The surface our binder covers has helices from near both ends of the target's sequence, a neighbouring loop, and a tail rich in hydrophobic side chains. The target is a PadR-family transcriptional regulator from Nocardia, and the binder is a helical minibinder of 79 residues.

Target: MRITPTVASVLREFLEDPSRSRYGFELMKCCEIPSGSLYPILARLERAAWIIGQSESIDPVKEGRPPRKHYRLTETGTVAARAALANFSAHLDKLSARLRLPVTD

Starting binder: HMSLAELLSDIKFRIKLAISELKGNPDAAVSYADSAKNRIVNGPLAGSPIGKRLLRIIDEIYRRAEESKRKLERGEFPQ

The two are predicted to dock like this:
């Protein structure tokens, strides 16, 4: 899985609470990315089985809207996301130091 | 609800993302820097010593992003 800054942001949001399901609109808001960037990322993560998507169990007529899809990390996805972010973060720390912009603890 | 430590970690992460985009995508670097800046100035770190230090790093990111934009305009050619 290729990790871009946008993908890293989405993974970080899921890892805040891996058992919690998230709607796409929540992820757009928290990561500050548009739907055109988010949904391709969610599709890639679903194909890799890192997340699982599930439609709401609602009556669209009664609720006045279509069911929304929400997503959560799988067990495999949680392990993979943690490893990918650790590697990405280590790369960012080296880059920040090399550019003399250290954002260290 | 977010703890101060969690907020600081989030701001630092966004600053690191901005740095990662400086060379190839300075507009994205500015966007991530704006996101970090807004969380400092609109949150509990506003005016604090750590907030001021992070804002100085953000200001340097803006300056380097502008340099990067000018280099891309002068030297960037499609394959």
């Amino acid at each position: 899985m290729r990790i871009t800054p946008t993908v890293a942001s989405v993974l970080r949001e899921f890892l805040e609470d891996p058992s919690r399901s998230r709607y796409g609109f929540e992820l757009m808001k928290c990561c500050e990315i548009p739907s055109g960037s988010l949904y391709p990322i969610l599709a890639r993560l679903e194909r890799a089985a890192w997340i699982i998507g599930q439609s709401e169990s609602i009556d669209p007529v009664k609720e006045g809207r279509p069911p929304r899809k929400h997503y959560r990390l799988t067990e495999t996805g949680t392990v993979a996301a943690r490893a990918a972010l650790a590697n990405f973060s280590a790369h960012l720390d080296k880059l920040s130091a090399r550019l003399r912009l250290p954002v260290t603890d | 609800h977010m703890s101060l430590a969690e907020l600081l970690s989030d701001i630092k992460f966004r600053i690191k993302l901005a740095i990662s985009e400086l060379k190839g995508n300075p507009d994205a670097a500015v966007s991530y820097a704006d996101s970090a800046k807004n969380r400092i100035v609109n949150g509990p770190l506003a005016g604090s010593p750590i907030g001021k230090r992070l804002l100085r790093i953000i200001d340097e990111i803006y300056r380097r992003a502008e340099e990067s934009k000018r280099k891309l305009e002068r030297g960037e050619f499609p394959q």

All the structures and binding changes here are computed, with nothing measured. Each trial makes replacements in the best binder so far, which we call the reference.

We begin on the binder's first helix with K16→Q, L17→W and E21→Y. K16 lies against the target's L92 and V103 and forms a salt bridge with its D93. L17 rests on the target's P5 and F88, and E21 also meets P5. The short version: likely far worse binding. No reliable pose emerges, perhaps because a charge pair disappears as bulky rings arrive.

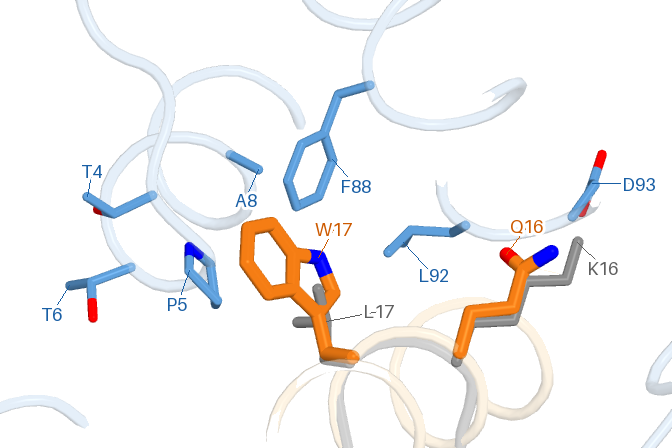
K16→Q and L17→W overlaid on the reference pose near the target's P5, F88, L92 and D93, with old side chains gray, new ones orange and target residues blue. Only one of the repeated predictions is pictured each time, with dashes for its possible hydrogen bonds; the text goes by what most predictions agree on, which may be fewer bonds.

Trial 2 is K12→Q, also in the first helix. This lysine lies along the target's V103 and hydrogen-bonds to the backbone of its T104. Make this replacement, and predicted binding drops sharply. The model cannot place the binder confidently, suggesting that the tail needs lysine's reach or charge.

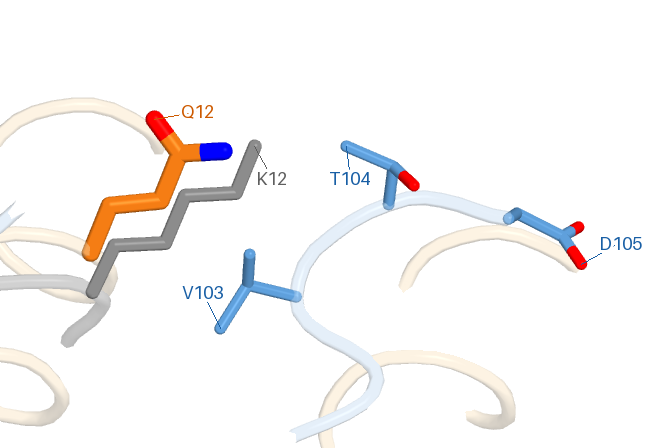
K12→Q beside the target's V103, T104 and D105.

Trial 3 combines K12→V with L22→V and I61→V, at positions that only graze the target's L101. Against the reference, this likely loses heavily on binding. The pose is uncertain. Losing K12 could be enough, though the other smaller side chains may also loosen the fold.

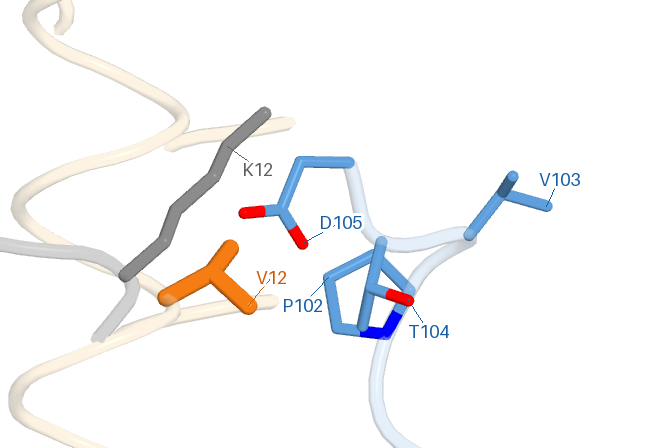
K12→V beside the target's tail, P102 to D105.

Trial 4 brings R39→L, L54→Y and I57→F. In the second helix, R39 pairs with the target's E32, while L54 and I57 in the third brush the target's tail. The set is likely a major setback. With no dependable pose, we can only suspect that the rings crowd the tail or the binder's own core.

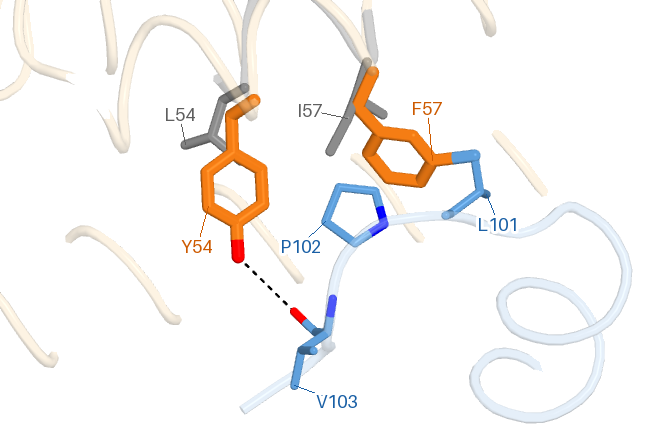
I57→F and L54→Y near the target's L101, P102 and V103.

Trial 5 is S9→N, at a first-helix serine that hydrogen-bonds to the target's R12. The predicted outcome for engagement of the target is essentially no change, and the reference stays. Asparagine makes no lasting contact, so that hydrogen bond appears dispensable.

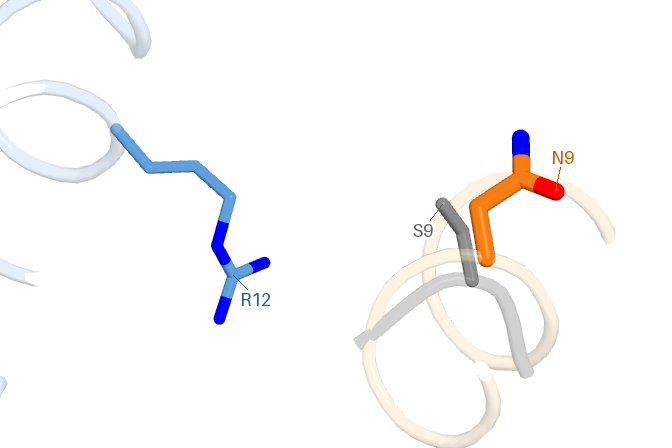
S9→N beside the target's R12.

Trial 6 tries S9→A, F13→I and R64→E. The binder's F13 sits on the target's A8 and R12. R64, in the third helix, lies against the target's L101 and hydrogen-bonds to its L99 backbone. This variant is predicted to bind far less strongly than the reference, and it finds no convincing pose. Since the serine's bond seems expendable, suspicion falls on losing the flat ring or the arginine.

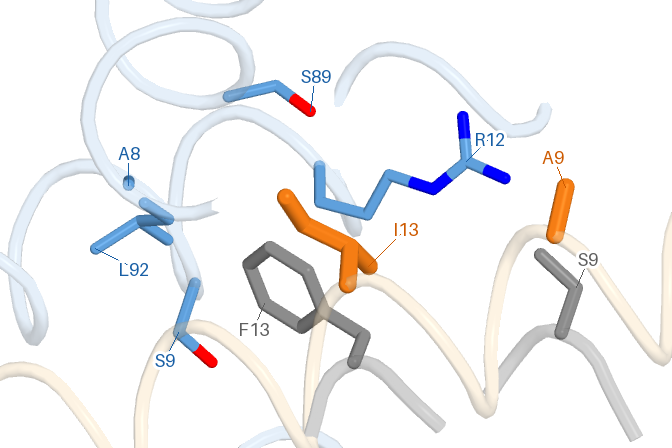
F13→I and S9→A near the target's A8, S9, R12 and L92.

Trial 7 makes K16→D, S20→Q and R53→E. K16 is the partner of the target's D93, S20 skims the target's P5, L92 and L95, and R53 skims its P102 and T104. In short, expect much weaker binding. The placement is unreliable, and an aspartate facing D93 could turn attraction into repulsion.

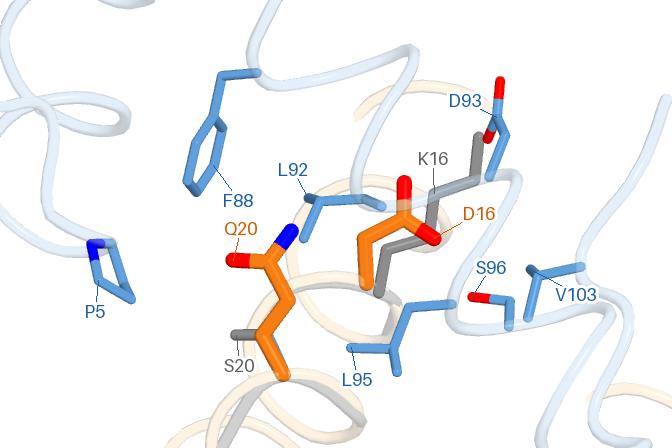
K16→D and S20→Q overlaid on the reference pose near the target's L92, D93 and L95.

Trial 8 introduces L22→F, Y32→W and I61→F. Y32, in the second helix, rests on the target's P5, and the other two lie at the fringe of its L101. With these replacements, computed binding goes down steeply. No clear pose survives. Every side chain grows, so crowding is plausible, but we cannot say where.

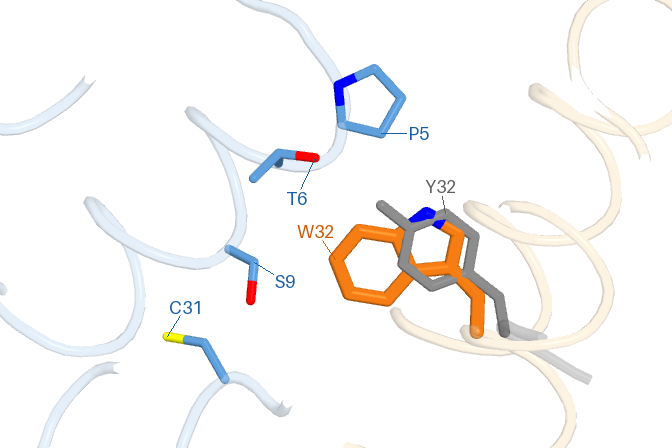
Y32→W near the target's P5, T6, S9 and C31.

Trial 9 is E60→F, where the third helix leans on the target's L101. Compared with the reference, it likely loses by a wide margin. The model offers no trustworthy pose. A ring beside leucine sounds reasonable, but it may fit poorly where flexible glutamate can pack and still keep its charge in water.

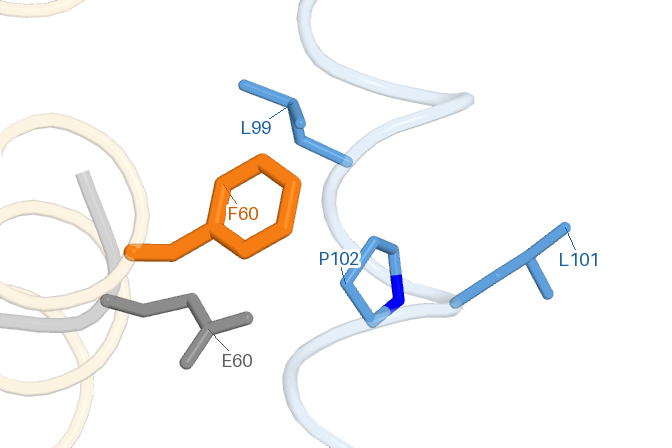
E60→F beside the target's L99, L101 and P102.

Trial 10 makes F13→T, K16→H and L17→R, along the helical face that covers the target's A8, L92 and F88. This is likely a severe setback. The docking is left unresolved, perhaps because polar groups now face a largely hydrophobic patch.

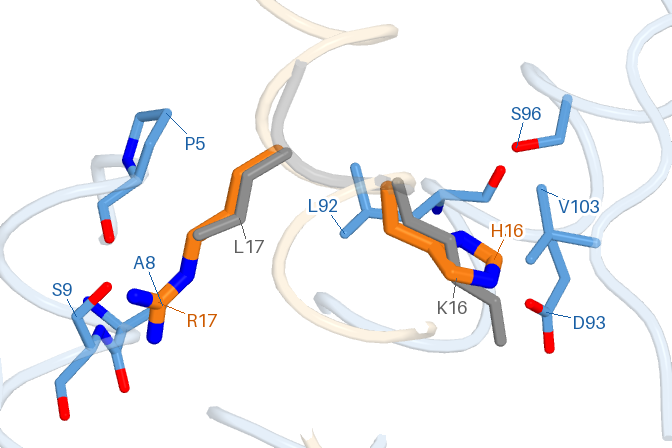
K16→H and L17→R overlaid on the reference pose near the target's P5, L92 and D93.

Trial 11 isolates L17→Y, at the leucine touching the target's P5 and F88. The predicted result is a large loss of engagement, with no firm pose. Tyrosine is longer and carries a hydroxyl, so the site may want something compact and nonpolar.

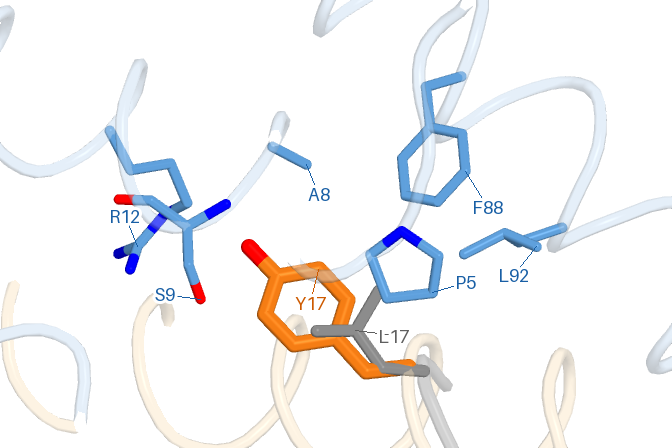
L17→Y among the target's P5, A8, F88 and L92.

Trial 12 is D10→L, at a first-helix aspartate that forms a salt bridge with the target's R12. The model suggests that this variant binds more strongly, and it becomes the reference. Leucine only brushes R12, and the binder's E6 now sits near the target's like-charged E16, so the contacts do not explain the gain. Leucine's greater preference for helices may contribute.

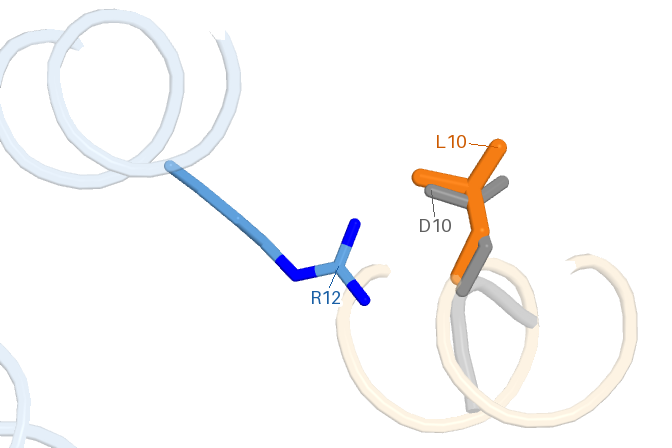
D10→L beside the target's R12.

Trial 13 is V30→I, at a second-helix position with no regular target contact. The short version: likely no change, so we keep valine. Isoleucine also stays clear of the target, and although the binder's K12 stops packing against the target's T104, that seems to cost little.

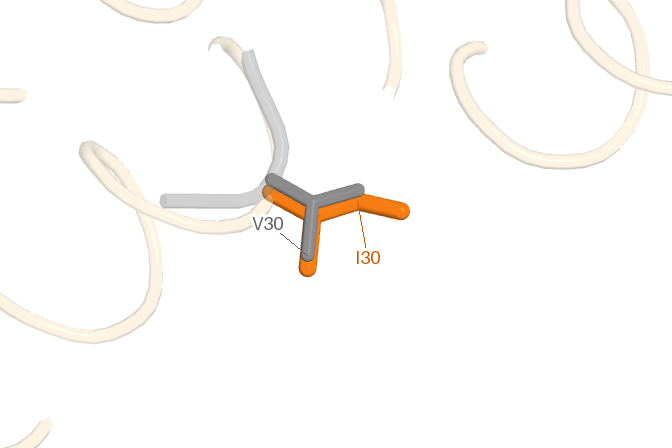
V30→I, with no target residue close enough to draw.

Trial 14 combines R14→Y, L17→Q and R64→L. In this reference, R14 and R64 hydrogen-bond to the target's backbone at C31 and L99 respectively, and L17 still covers its P5 and F88. Make all three, and predicted binding falls a long way. The pose becomes doubtful, possibly through losing arginine hydrogen bonds, the leucine's packing, or both.

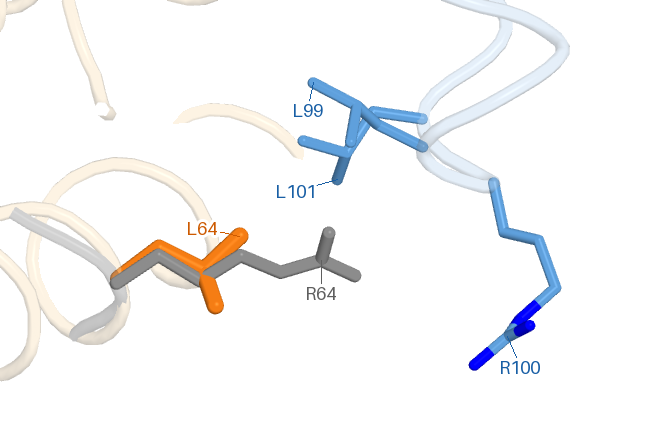
R64→L overlaid on the reference pose near the target's L99, R100 and L101.

Trial 15 makes E6→Q, G24→L and R39→Y. E6 is near the target's E16, G24 lies in a loop without steady target contact, and R39 pairs with the target's E32. Against the reference, this set likely wins on binding, and we carry all three forward. Q6 lightly touches the target's R12 and E16, Y39 grazes its E32, and L24 makes no steady contact. Relief of charge repulsion may help, but no replacement is tested separately.

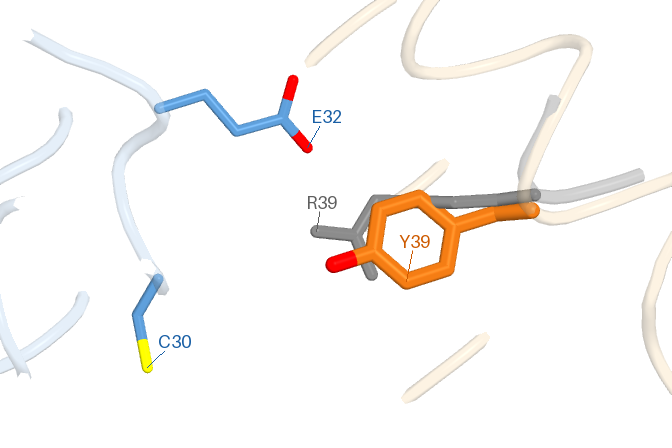
R39→Y near the target's C30 and E32.

Trial 16 tries K12→N, R14→W and K16→V. The lysines hold the target's tail and D93, while R14 now bonds to its C30 backbone and pairs with its E32. The combination is likely a big step backward. No credible pose appears, as we might expect from stripping positive charges that face an acidic surface.

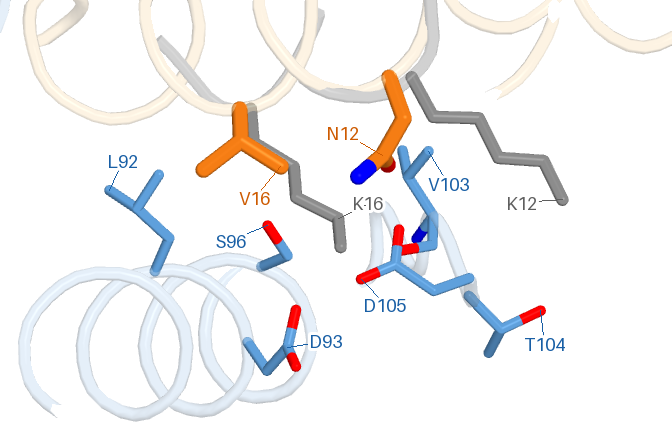
K16→V and K12→N overlaid on the reference pose near the target's D93, V103 and T104.

Trial 17 is S35→K, E60→A and R64→F. S35, in the second helix, hydrogen-bonds to the target's E32, and E60 and R64 both press on its L101. The computed outcome is a steep loss of engagement. The arrangement is uncertain, though the third helix may lose its hold on the tail.

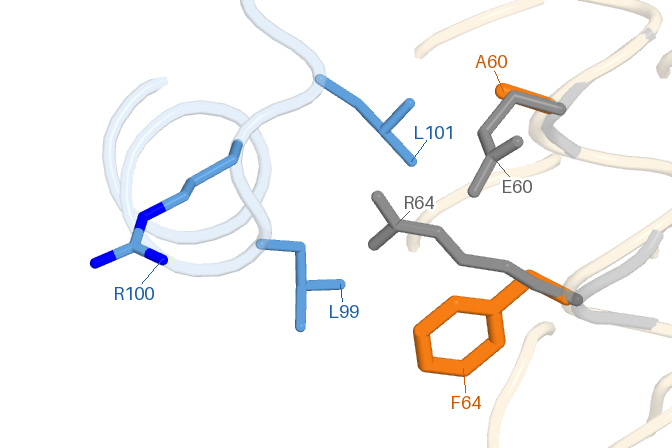
R64→F and E60→A overlaid on the reference pose near the target's L99, R100 and L101.

Trial 18 brings I15→T, A28→S and F77→I. I15, in the first helix, lies against the target's V103, while A28 and F77 have no steady target contact. This variant is predicted to bind more strongly, and it takes over as the reference. T15 keeps the V103 contact, and S28 and I77 remain off the interface. K12 gains packing on the target's D105 and E21 on its P5, while I19 loses its contact with the target's L95. A subtle reseating may be responsible, but we cannot credit any one replacement.

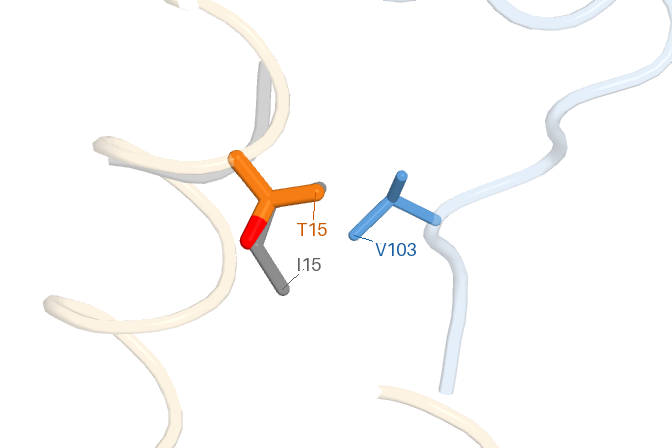
I15→T beside the target's V103.

Trial 19 makes L10→A, K12→E and R53→M. L10 now rests on the target's R12, K12 runs along its V103, T104 and D105, and R53 skirts the tail. In brief, binding is likely far worse, and the reference stands. The pose is again unreliable, and glutamate near the target's D105 could repel the tail.

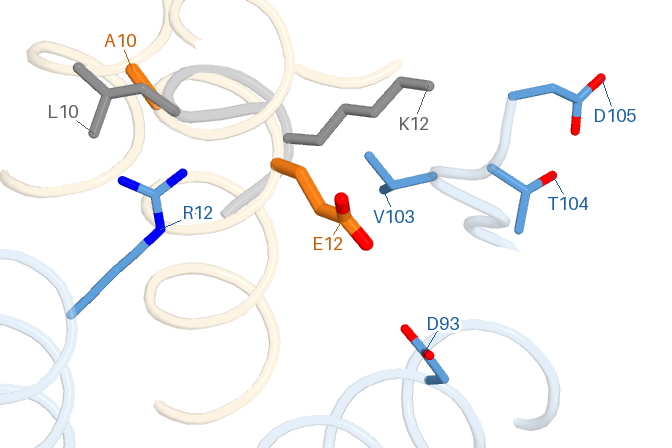
K12→E and L10→A near the target's R12, V103, T104 and D105.

The best design overall comes from trial 18 and carries E6→Q, D10→L, I15→T, G24→L, A28→S, R39→Y and F77→I. It is predicted to bind far better than the start, with a confidently modelled interface.

Final binder: HMSLAQLLSLIKFRTKLAISELKLNPDSAVSYADSAKNYIVNGPLAGSPIGKRLLRIIDEIYRRAEESKRKLERGEIPQ

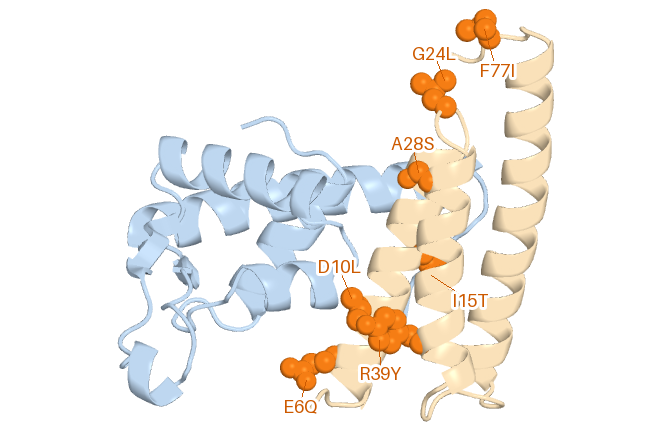
The final complex, with the target pale blue, the binder pale orange and side chains that differ from the start as orange spheres.

So what does this target want? The predictions favor a first helix with lysine at 12 along the target's tail and a compact hydrophobic leucine at 17 on its P5 and F88. They also favor keeping glutamate at 60 against the target's L101. Each of these positions has a single replacement behind it.

The evidence comes only from combinations for F13's ring on the target's A8 and R12, K16's charge at its D93, R14 and S35 at its E32, Y32 on its P5, and R64 on its L99 backbone, but keeping them is the safer predicted choice.

Near the target's R12 and E16, the favored design has leucine at 10 and neutral glutamine at 6 in place of acids, and the original salt bridges from binder positions 10 and 39 appear unnecessary. The predictions argue against larger rings at 17 and 60 and, more tentatively, against acids facing the target's D93 or D105.